Nanobody substitutions against the IS3510f transposase

The target is the bacterial transposase for IS3510f.

Target sequence: MSPEHSIDIFLGLDVGKSEHHACALDRDGNKVFDKPLPQLESELAGVFHQLQELGTVLVIVDQPNTIGALPIAVARDCGCEVGYLPGLAMRKAADLYPGRAKTDKRDAFIIADTEASRV

Starting nanobody, numbered sequentially: QVQLQESGGGLVQAGESLRLSCAASGGTSSIGAMGWFRQAPGKEREFVASIILSNGFKYAMDFVKGRFTISRDNSKNTLYLQMNSLKPEDTAVYYCAASRRSYITDNIDDYDYWGQGTQVTVSS

This is the structural model for those sequences.
């Protein structure tokens, strides 16, 4: 069974140097959450647990290694699914969105929306 | 056009409870989310909690999680903040805010309408 078939919430996480941006979409592509998050286990777990009230959560990062390691570990501990959006796919997805400036907010939305659109 | 009026603030002892209310009036059909912010003396206004009106999804910051509960009545024109186990650190002016956006956001600039605030003071 594919985990993506049961996903209700797609949470894109753009890990940044001072804070991370989180954007969560439902299955219809509607935004339900858009705020920065600190790199703190309790804050990350709190967000994941509260989003799980809406259903099964997929946490998606564009860098699963060093920078993204804490959110991935916390997501797994909370029982979220975890995925990533490779850099080449991110560049192709970004070309589909209007706007000239790259922002952590825009990138978090693109990460979530790209995975939500795969179904 | 949208008007927000807070009430329920006051002076309480540490460990006690208060319930804040926010009555919304005017063109409220455009509101997608409502929430509470607070501002302690000498500090910036900070996000506390909000609720999406269409689906009832609510989120509260970790520093109040388990103690504060945001809710809305069946008329959907009144927002509440139930504040339990109050601490001196919770002393602030509490502001009701409303956004035309239908998602959780802590960015002050995403909130289109604001109340004038209600003072909450928690003594030890």
């Amino acid at each position: 069974m594919s985990p993506e078939h049961s996903i209700d919430i797609f949470l894109g996480l753009d890990v940044g140097k001072s804070e991370h941006h989180a954007c969560a979409l439902d299955r219809d592509g509607n935004k339900v959450f858009d705020k920065p998050l600190p790199q703190l286990e309790s804050e990350l777990a709190g967000v994941f647990h509260q989003l799980q009230e809406l259903g099964t959560v997929l946490v998606i990062v564009d860098q699963p290694n060093t920078i993204g390691a804490l959110p991935i570990a916390v997501a797994r501990d909370c029982g979220c699914e975890v995925g990533y959006l490779p850099g080449l796919a991110m560049r192709k997805a970004a070309d589909l969105y209007p706007g000239r400036a790259k922002t952590d907010k825009r990138d978090a939305f693109i990460i979530a929306d790209t995975e939500a659109s795969r179904v | 056009q949208v008007q927000l009026q807070e009430s329920g603030g006051g002076l309480v002892q540490a460990g006690e409870s208060l319930r804040l209310s926010c009555a919304a009036s005017g063109g409220t059909s455009s509101i997608g989310a409502m929430g509470w912010f607070r501002q302690a003396p000498g500090k910036e206004r900070e996000f506390v909690a909000s609720i999406i009106l269409s689906n009832g999804f609510k989120y509260a910051m970790d520093f109040v999680k388990g103690r504060f509960t945001i809710s809305r009545d069946n008329s959907k024109n009144t927002l509440y903040l139930q504040m339990n186990s109050l601490k001196p650190e919770d002393t602030a002016v509490y502001y009701c805010a409303a956004s035309r956006r239908s998602y959780i956001t802590d960015n002050i600039d995403d909130y289109d309408y604001w109340g004038q605030g209600t003072q909450v003071t928690v003594s030890s």

All structures and binding outcomes here are computational estimates, and none has been measured.

The first variant, F57W/I108L, is predicted to be advantageous over the starting design. In binder CDR2, Phe57 rests against the target's helical Gln50, Leu51 and Leu54. Tryptophan keeps these neighbours, reaches target Phe33, and hydrogen bonds to Glu53 and the Gln50 backbone. Binder Met61 also meets target Lys35. CDR3 position 108 makes no lasting contact either way, so the larger ring and its NH donor are the likelier cause, though neither substitution is tested alone. This variant becomes the incumbent.

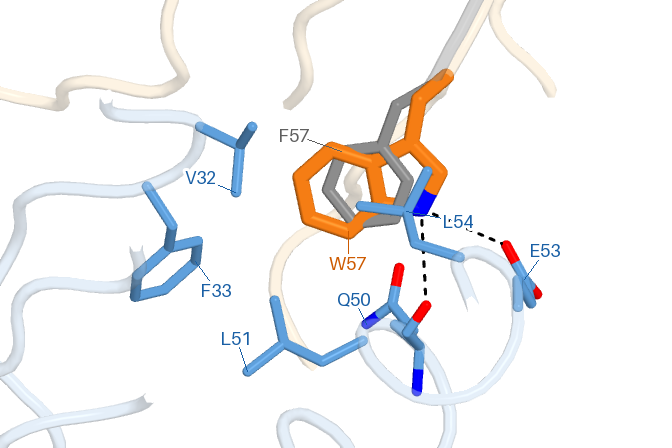
F57W beside target Phe33, Gln50, Leu51, Glu53 and Leu54, with the old side chain gray, the new one orange and target residues blue. These views use one predicted model apiece and draw its polar contacts as dashes; the text follows the consensus of the predictions, so the two can differ.

I52L, in CDR2, is predicted to be severely damaging. Binder Ile52 sits against target Val32, whereas the leucine variant docks differently and its new side chain only grazes target Leu85. Moving the branch point may loosen the fit enough to shift the pose in this background.

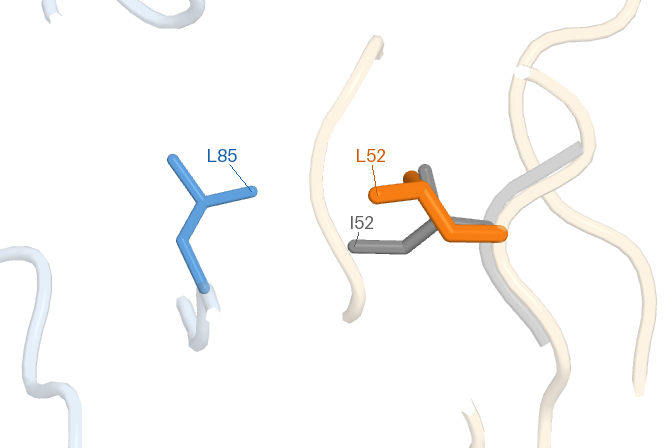
I52L and target Leu85, with the old binder laid onto the variant's pose.

For N107D, the prediction is advantageous. Asn107 in CDR3 hardly reaches target Lys105, but aspartate forms a salt bridge with it. The two side chains are nearly the same size, which points to charge as the benefit. Although binder Tyr59 and Met61 lose contact with target Lys35, N107D joins the incumbent.

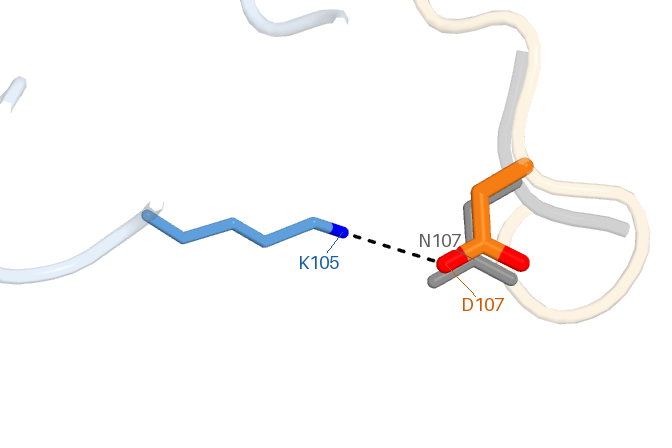
N107D next to target Lys105.

Y59G/D106Y is predicted to be highly damaging. In the incumbent, CDR2 Tyr59 lies against target Phe33, Val47 and Gln50, and CDR3 Asp106 against target Lys35. The variant cannot be placed reliably. Removing a ring that spans strand and helix is a plausible cause, but the added bulk at 106 may contribute.

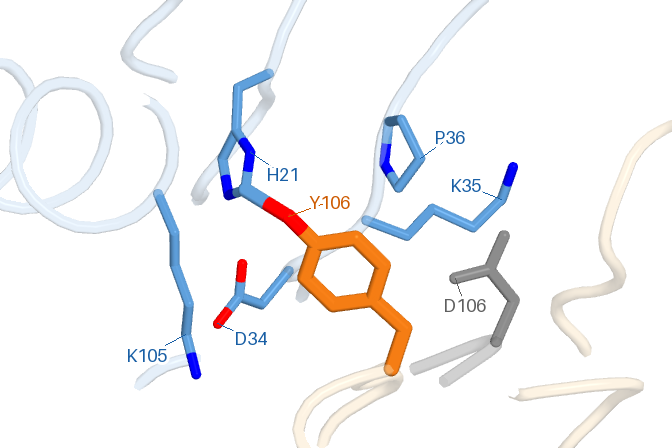
D106Y among target His21, Asp34, Lys35, Pro36 and Lys105.

I104V is predicted to be tolerated, with no clear gain, so isoleucine stays. Either residue touches target Phe33 and pairs its backbone with those of Val32 and Asp34. These main-chain hydrogen bonds between CDR3 and the target strand probably explain why a smaller β-branched residue suffices.

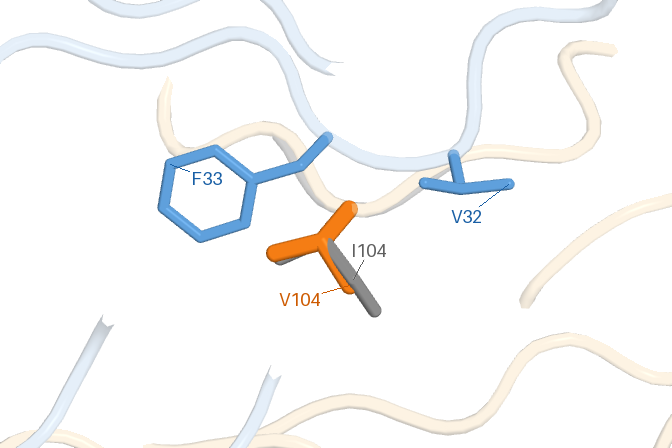
I104V against target Val32 and Phe33.

R101K/D110E comes out neutral in the prediction and is not kept. Neither arginine nor lysine at binder position 101 has a steady partner, while glutamate at 110 preserves the salt bridge that the incumbent's Asp110 makes with target Lys105. Both CDR3 substitutions conserve charge, which fits the result.

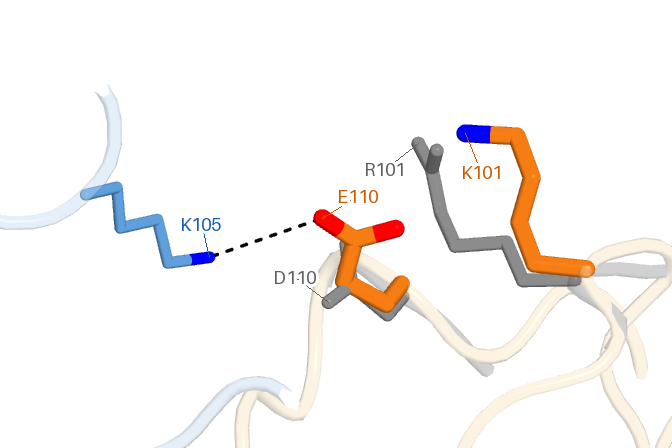
D110E and R101K, shown with target Lys105.

D107V is predicted to be damaging. Valine only brushes target Lys105, and the salt bridge made by binder Asp107 disappears. Binder Tyr59 and Met61 regain target Lys35 without making up the loss. Together with N107D, this argues for negative charge at 107.

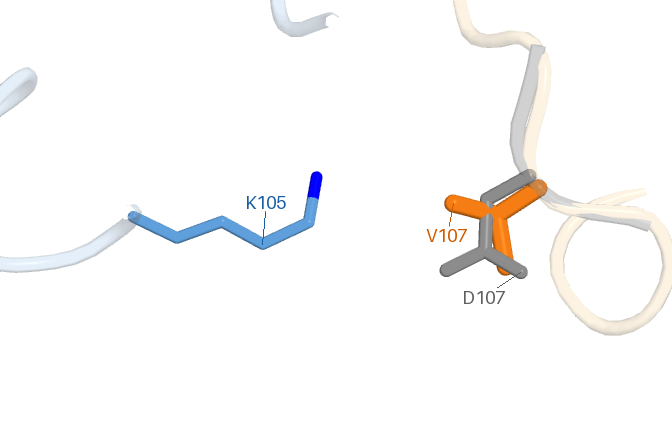
D107V next to target Lys105.

With Y59S/D106E, the predicted effect is strongly damaging. No dependable pose emerges, so new contacts cannot be read. Serine is presumably too small to cover target Phe33, Val47 and Gln50 as tyrosine does. Glutamate retains the charge beside target Lys35, although its extra length cannot be ruled out as a factor.

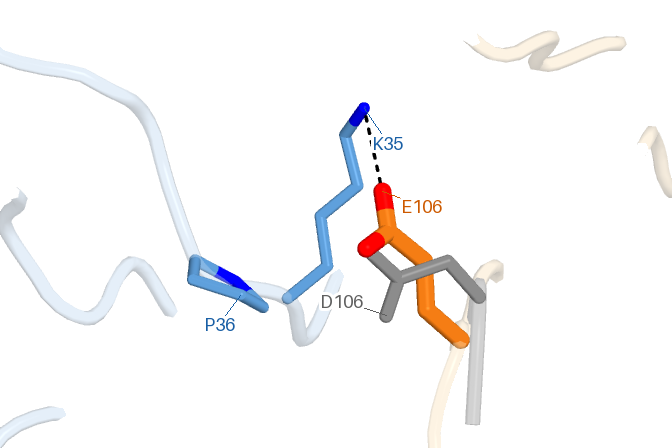
D106E near target Lys35 and Pro36.

D106Q is predicted to be tolerated, about level with the incumbent. Where aspartate simply leans on target Lys35, glutamine also hydrogen bonds to it and reaches Pro36. Binder Tyr59 and Met61 touch that lysine too. The charge at 106 seems dispensable, but the added contacts bring no evident benefit, and Asp106 stays.

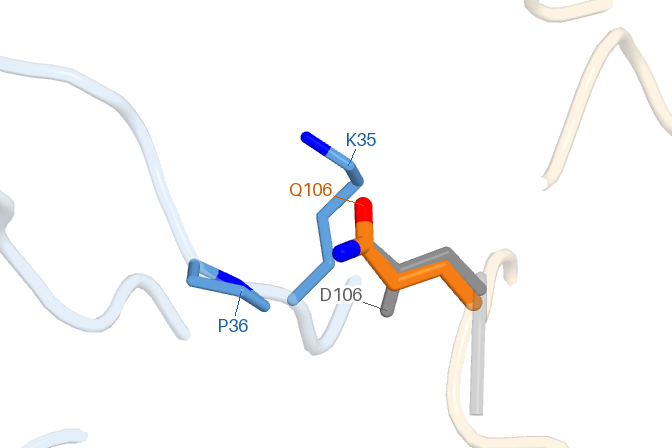
D106Q near target Lys35 and Pro36.

Y103L/D107E is computed to be very damaging. Tyr103 in CDR3 contacts target Lys31, Val32 and Asp34, and leucine trades Asp34 for Phe33. Binder Glu107 still bridges to target Lys105, but binder Asp110 no longer does, and Trp57 loses target Val32. Either the missing ring or the longer acid could be responsible.

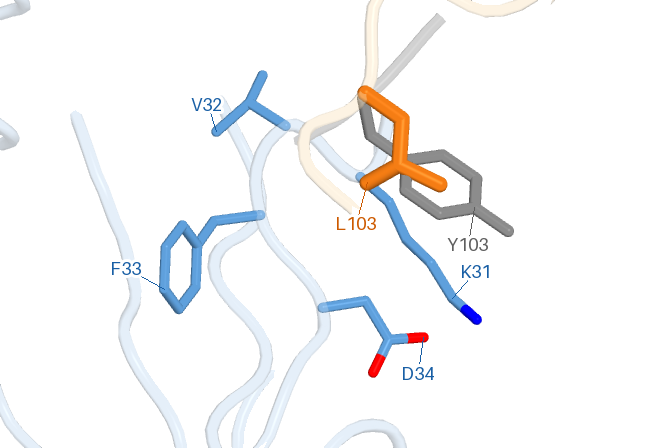
Y103L along target Lys31, Val32, Phe33 and Asp34.

Y103G/D106Y is predicted to be severely damaging. The variant has no trustworthy docking arrangement. Glycine removes the side chain that covers target Lys31, Val32 and Asp34 and may make CDR3 more flexible, while tyrosine adds bulk by target Lys35. Their effects cannot be separated.

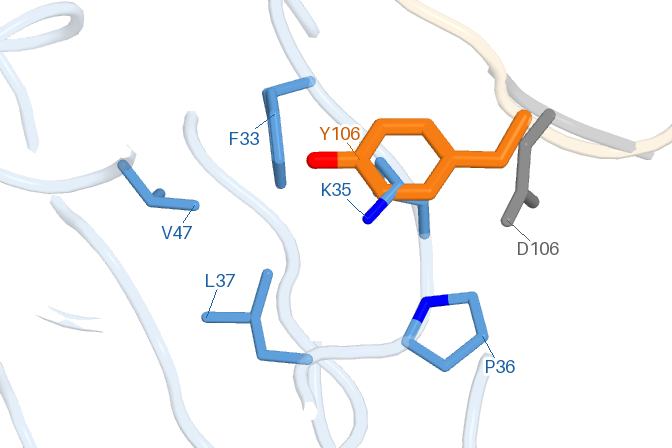
D106Y with target Phe33, Lys35, Pro36, Leu37 and Val47, the variant laid onto the incumbent's pose.

The prediction for Y59W/S102R is strongly damaging. Tryptophan retains tyrosine's target partners, Phe33, Val47 and Gln50, and arginine, like serine, only skims target Lys31. Nearby, however, binder Ile52 and Trp57 lose target Val32, and the backbone hydrogen bond to target Gln50 passes from binder Ala60 to Lys58. The larger ring may push this part of the binder out of register, though arginine could share the blame.

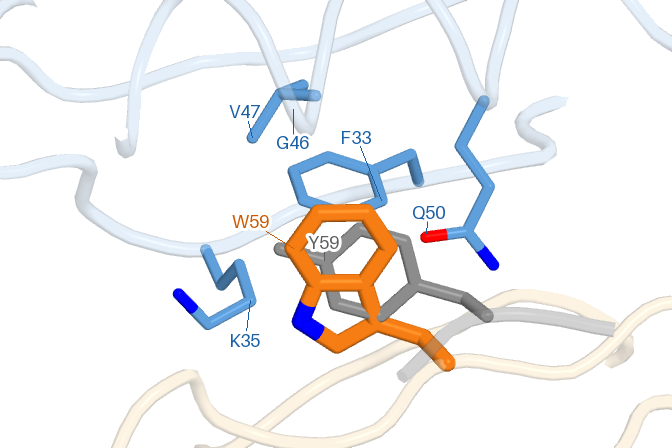
Y59W among target Phe33, Lys35, Gly46, Val47 and Gln50.

D106H is predicted to be damaging. Histidine keeps aspartate's contact with target Lys35 and adds Pro36, so the contacts do not explain the loss. Since glutamine is tolerated, a rigid ring may suit this spot less than a flexible polar chain.

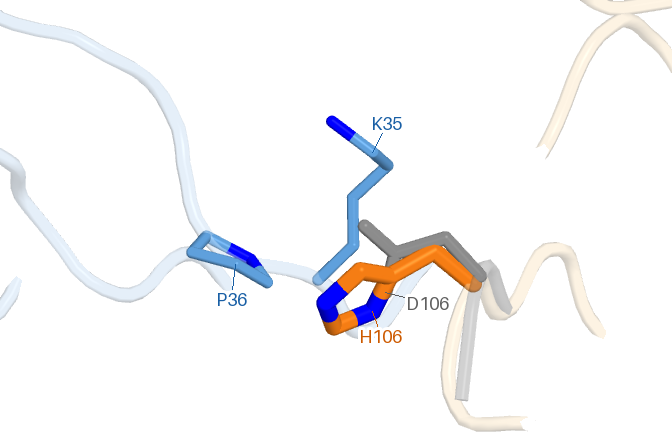
D106H near target Lys35 and Pro36.

Y59F/D106L is modelled as highly damaging, and its pose is too uncertain to interpret. Phenylalanine removes only the hydroxyl from the ring facing target Phe33, Val47 and Gln50, while leucine puts a nonpolar group beside target Lys35. The hydroxyl, polarity at 106, or both may matter.

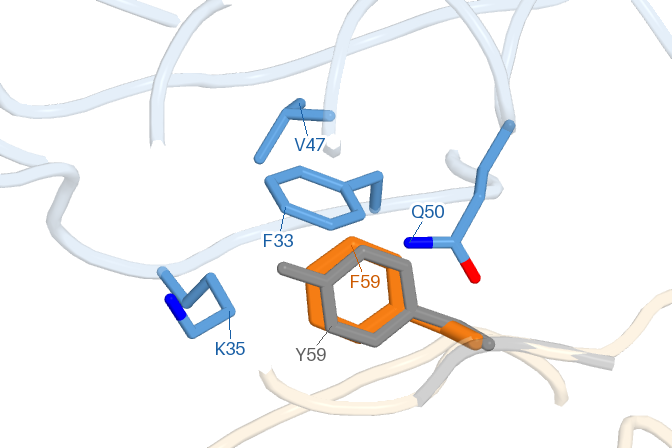
Y59F with target Phe33, Lys35, Val47 and Gln50, the variant laid onto the incumbent's pose.

Y103L alone is predicted to be very damaging, so the substitution is costly even without D107E. Leucine touches target Lys31, Val32 and Asp34 as tyrosine does, and adds Phe33. However, binder Trp57 again loses target Val32, and binder Arg101 approaches the like-charged target Lys31. The flat aromatic ring probably supports the surrounding fit in a way leucine cannot.

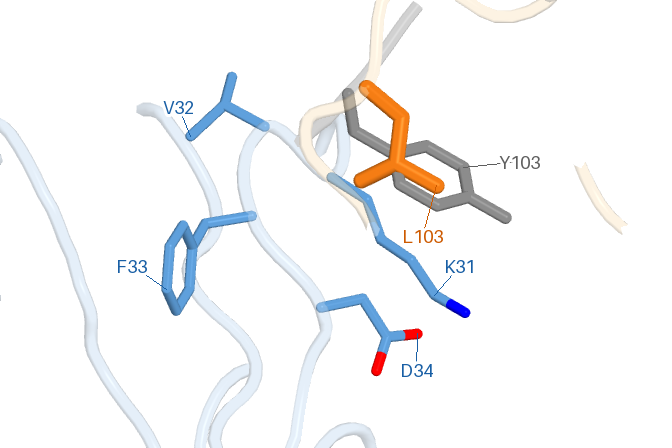
Y103L beside target Lys31, Val32, Phe33 and Asp34.

I52L/S102N is predicted to be tolerated, but offers no gain and is not kept. Leucine makes fainter contact with target Val32 than isoleucine, and binder Trp57 loses that residue. Binder Asn102 grazes it, along with target Lys31, which serine already skims. The earlier cost of I52L thus appears to depend on context: Asn102, or the Asp107 salt bridge acquired since, may steady the pose.

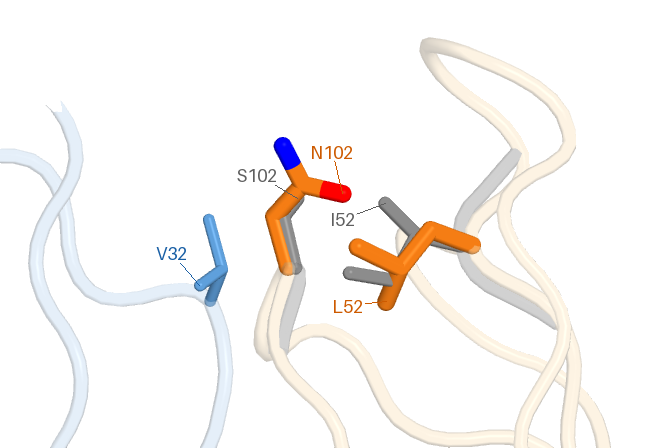
S102N and I52L around target Val32.

W57F/I104F is predicted to be severely damaging, and yields no reliable pose. Phenylalanine at 57 cannot make tryptophan's side-chain hydrogen bonds to target Gln50 and Glu53, and at 104 it may crowd target Phe33 and disturb the backbone pairing. The starting design docks with Phe57, which casts suspicion on I104F without isolating it.

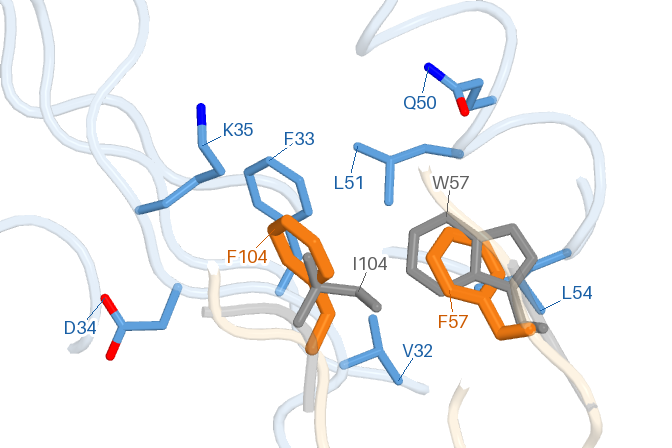
W57F and I104F with target Val32, Phe33, Asp34, Gln50 and Leu54, the variant laid onto the incumbent's pose.

The best design overall is F57W/N107D/I108L, which has a confidently modelled interface and is predicted to be strongly advantageous over the start.

Final sequence: QVQLQESGGGLVQAGESLRLSCAASGGTSSIGAMGWFRQAPGKEREFVASIILSNGWKYAMDFVKGRFTISRDNSKNTLYLQMNSLKPEDTAVYYCAASRRSYITDDLDDYDYWGQGTQVTVSS

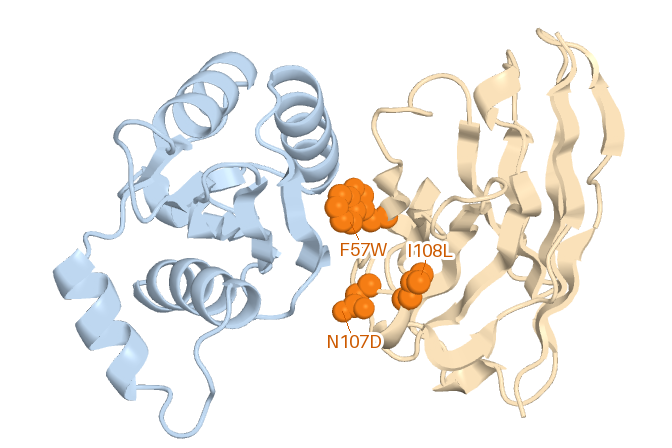
The final complex, with the target pale blue, the binder pale orange and the side chains changed by F57W/N107D/I108L as orange spheres.

The predictions favor a binder that covers the target strand from Val32 to Lys35 and the neighbouring helix from Val47 to Leu54. Three binder aromatics appear to carry this surface: Trp57, which combines packing with hydrogen bonds, Tyr59 between strand and helix, and Tyr103 along the strand. Position 104 pairs its backbone with that strand and accepts isoleucine or valine, while isoleucine is the safer choice at 52. Target Lys105 is best met by acids, with aspartate at binder position 107 and aspartate or glutamate at 110. Position 106 accepts aspartate or glutamine.

The predictions disfavor leucine at 103, loss of the charge at 107 and histidine at 106. Replacing Tyr59, enlarging 104 to phenylalanine, or putting tyrosine or leucine at 106 also looks risky, though that evidence comes only from paired substitutions.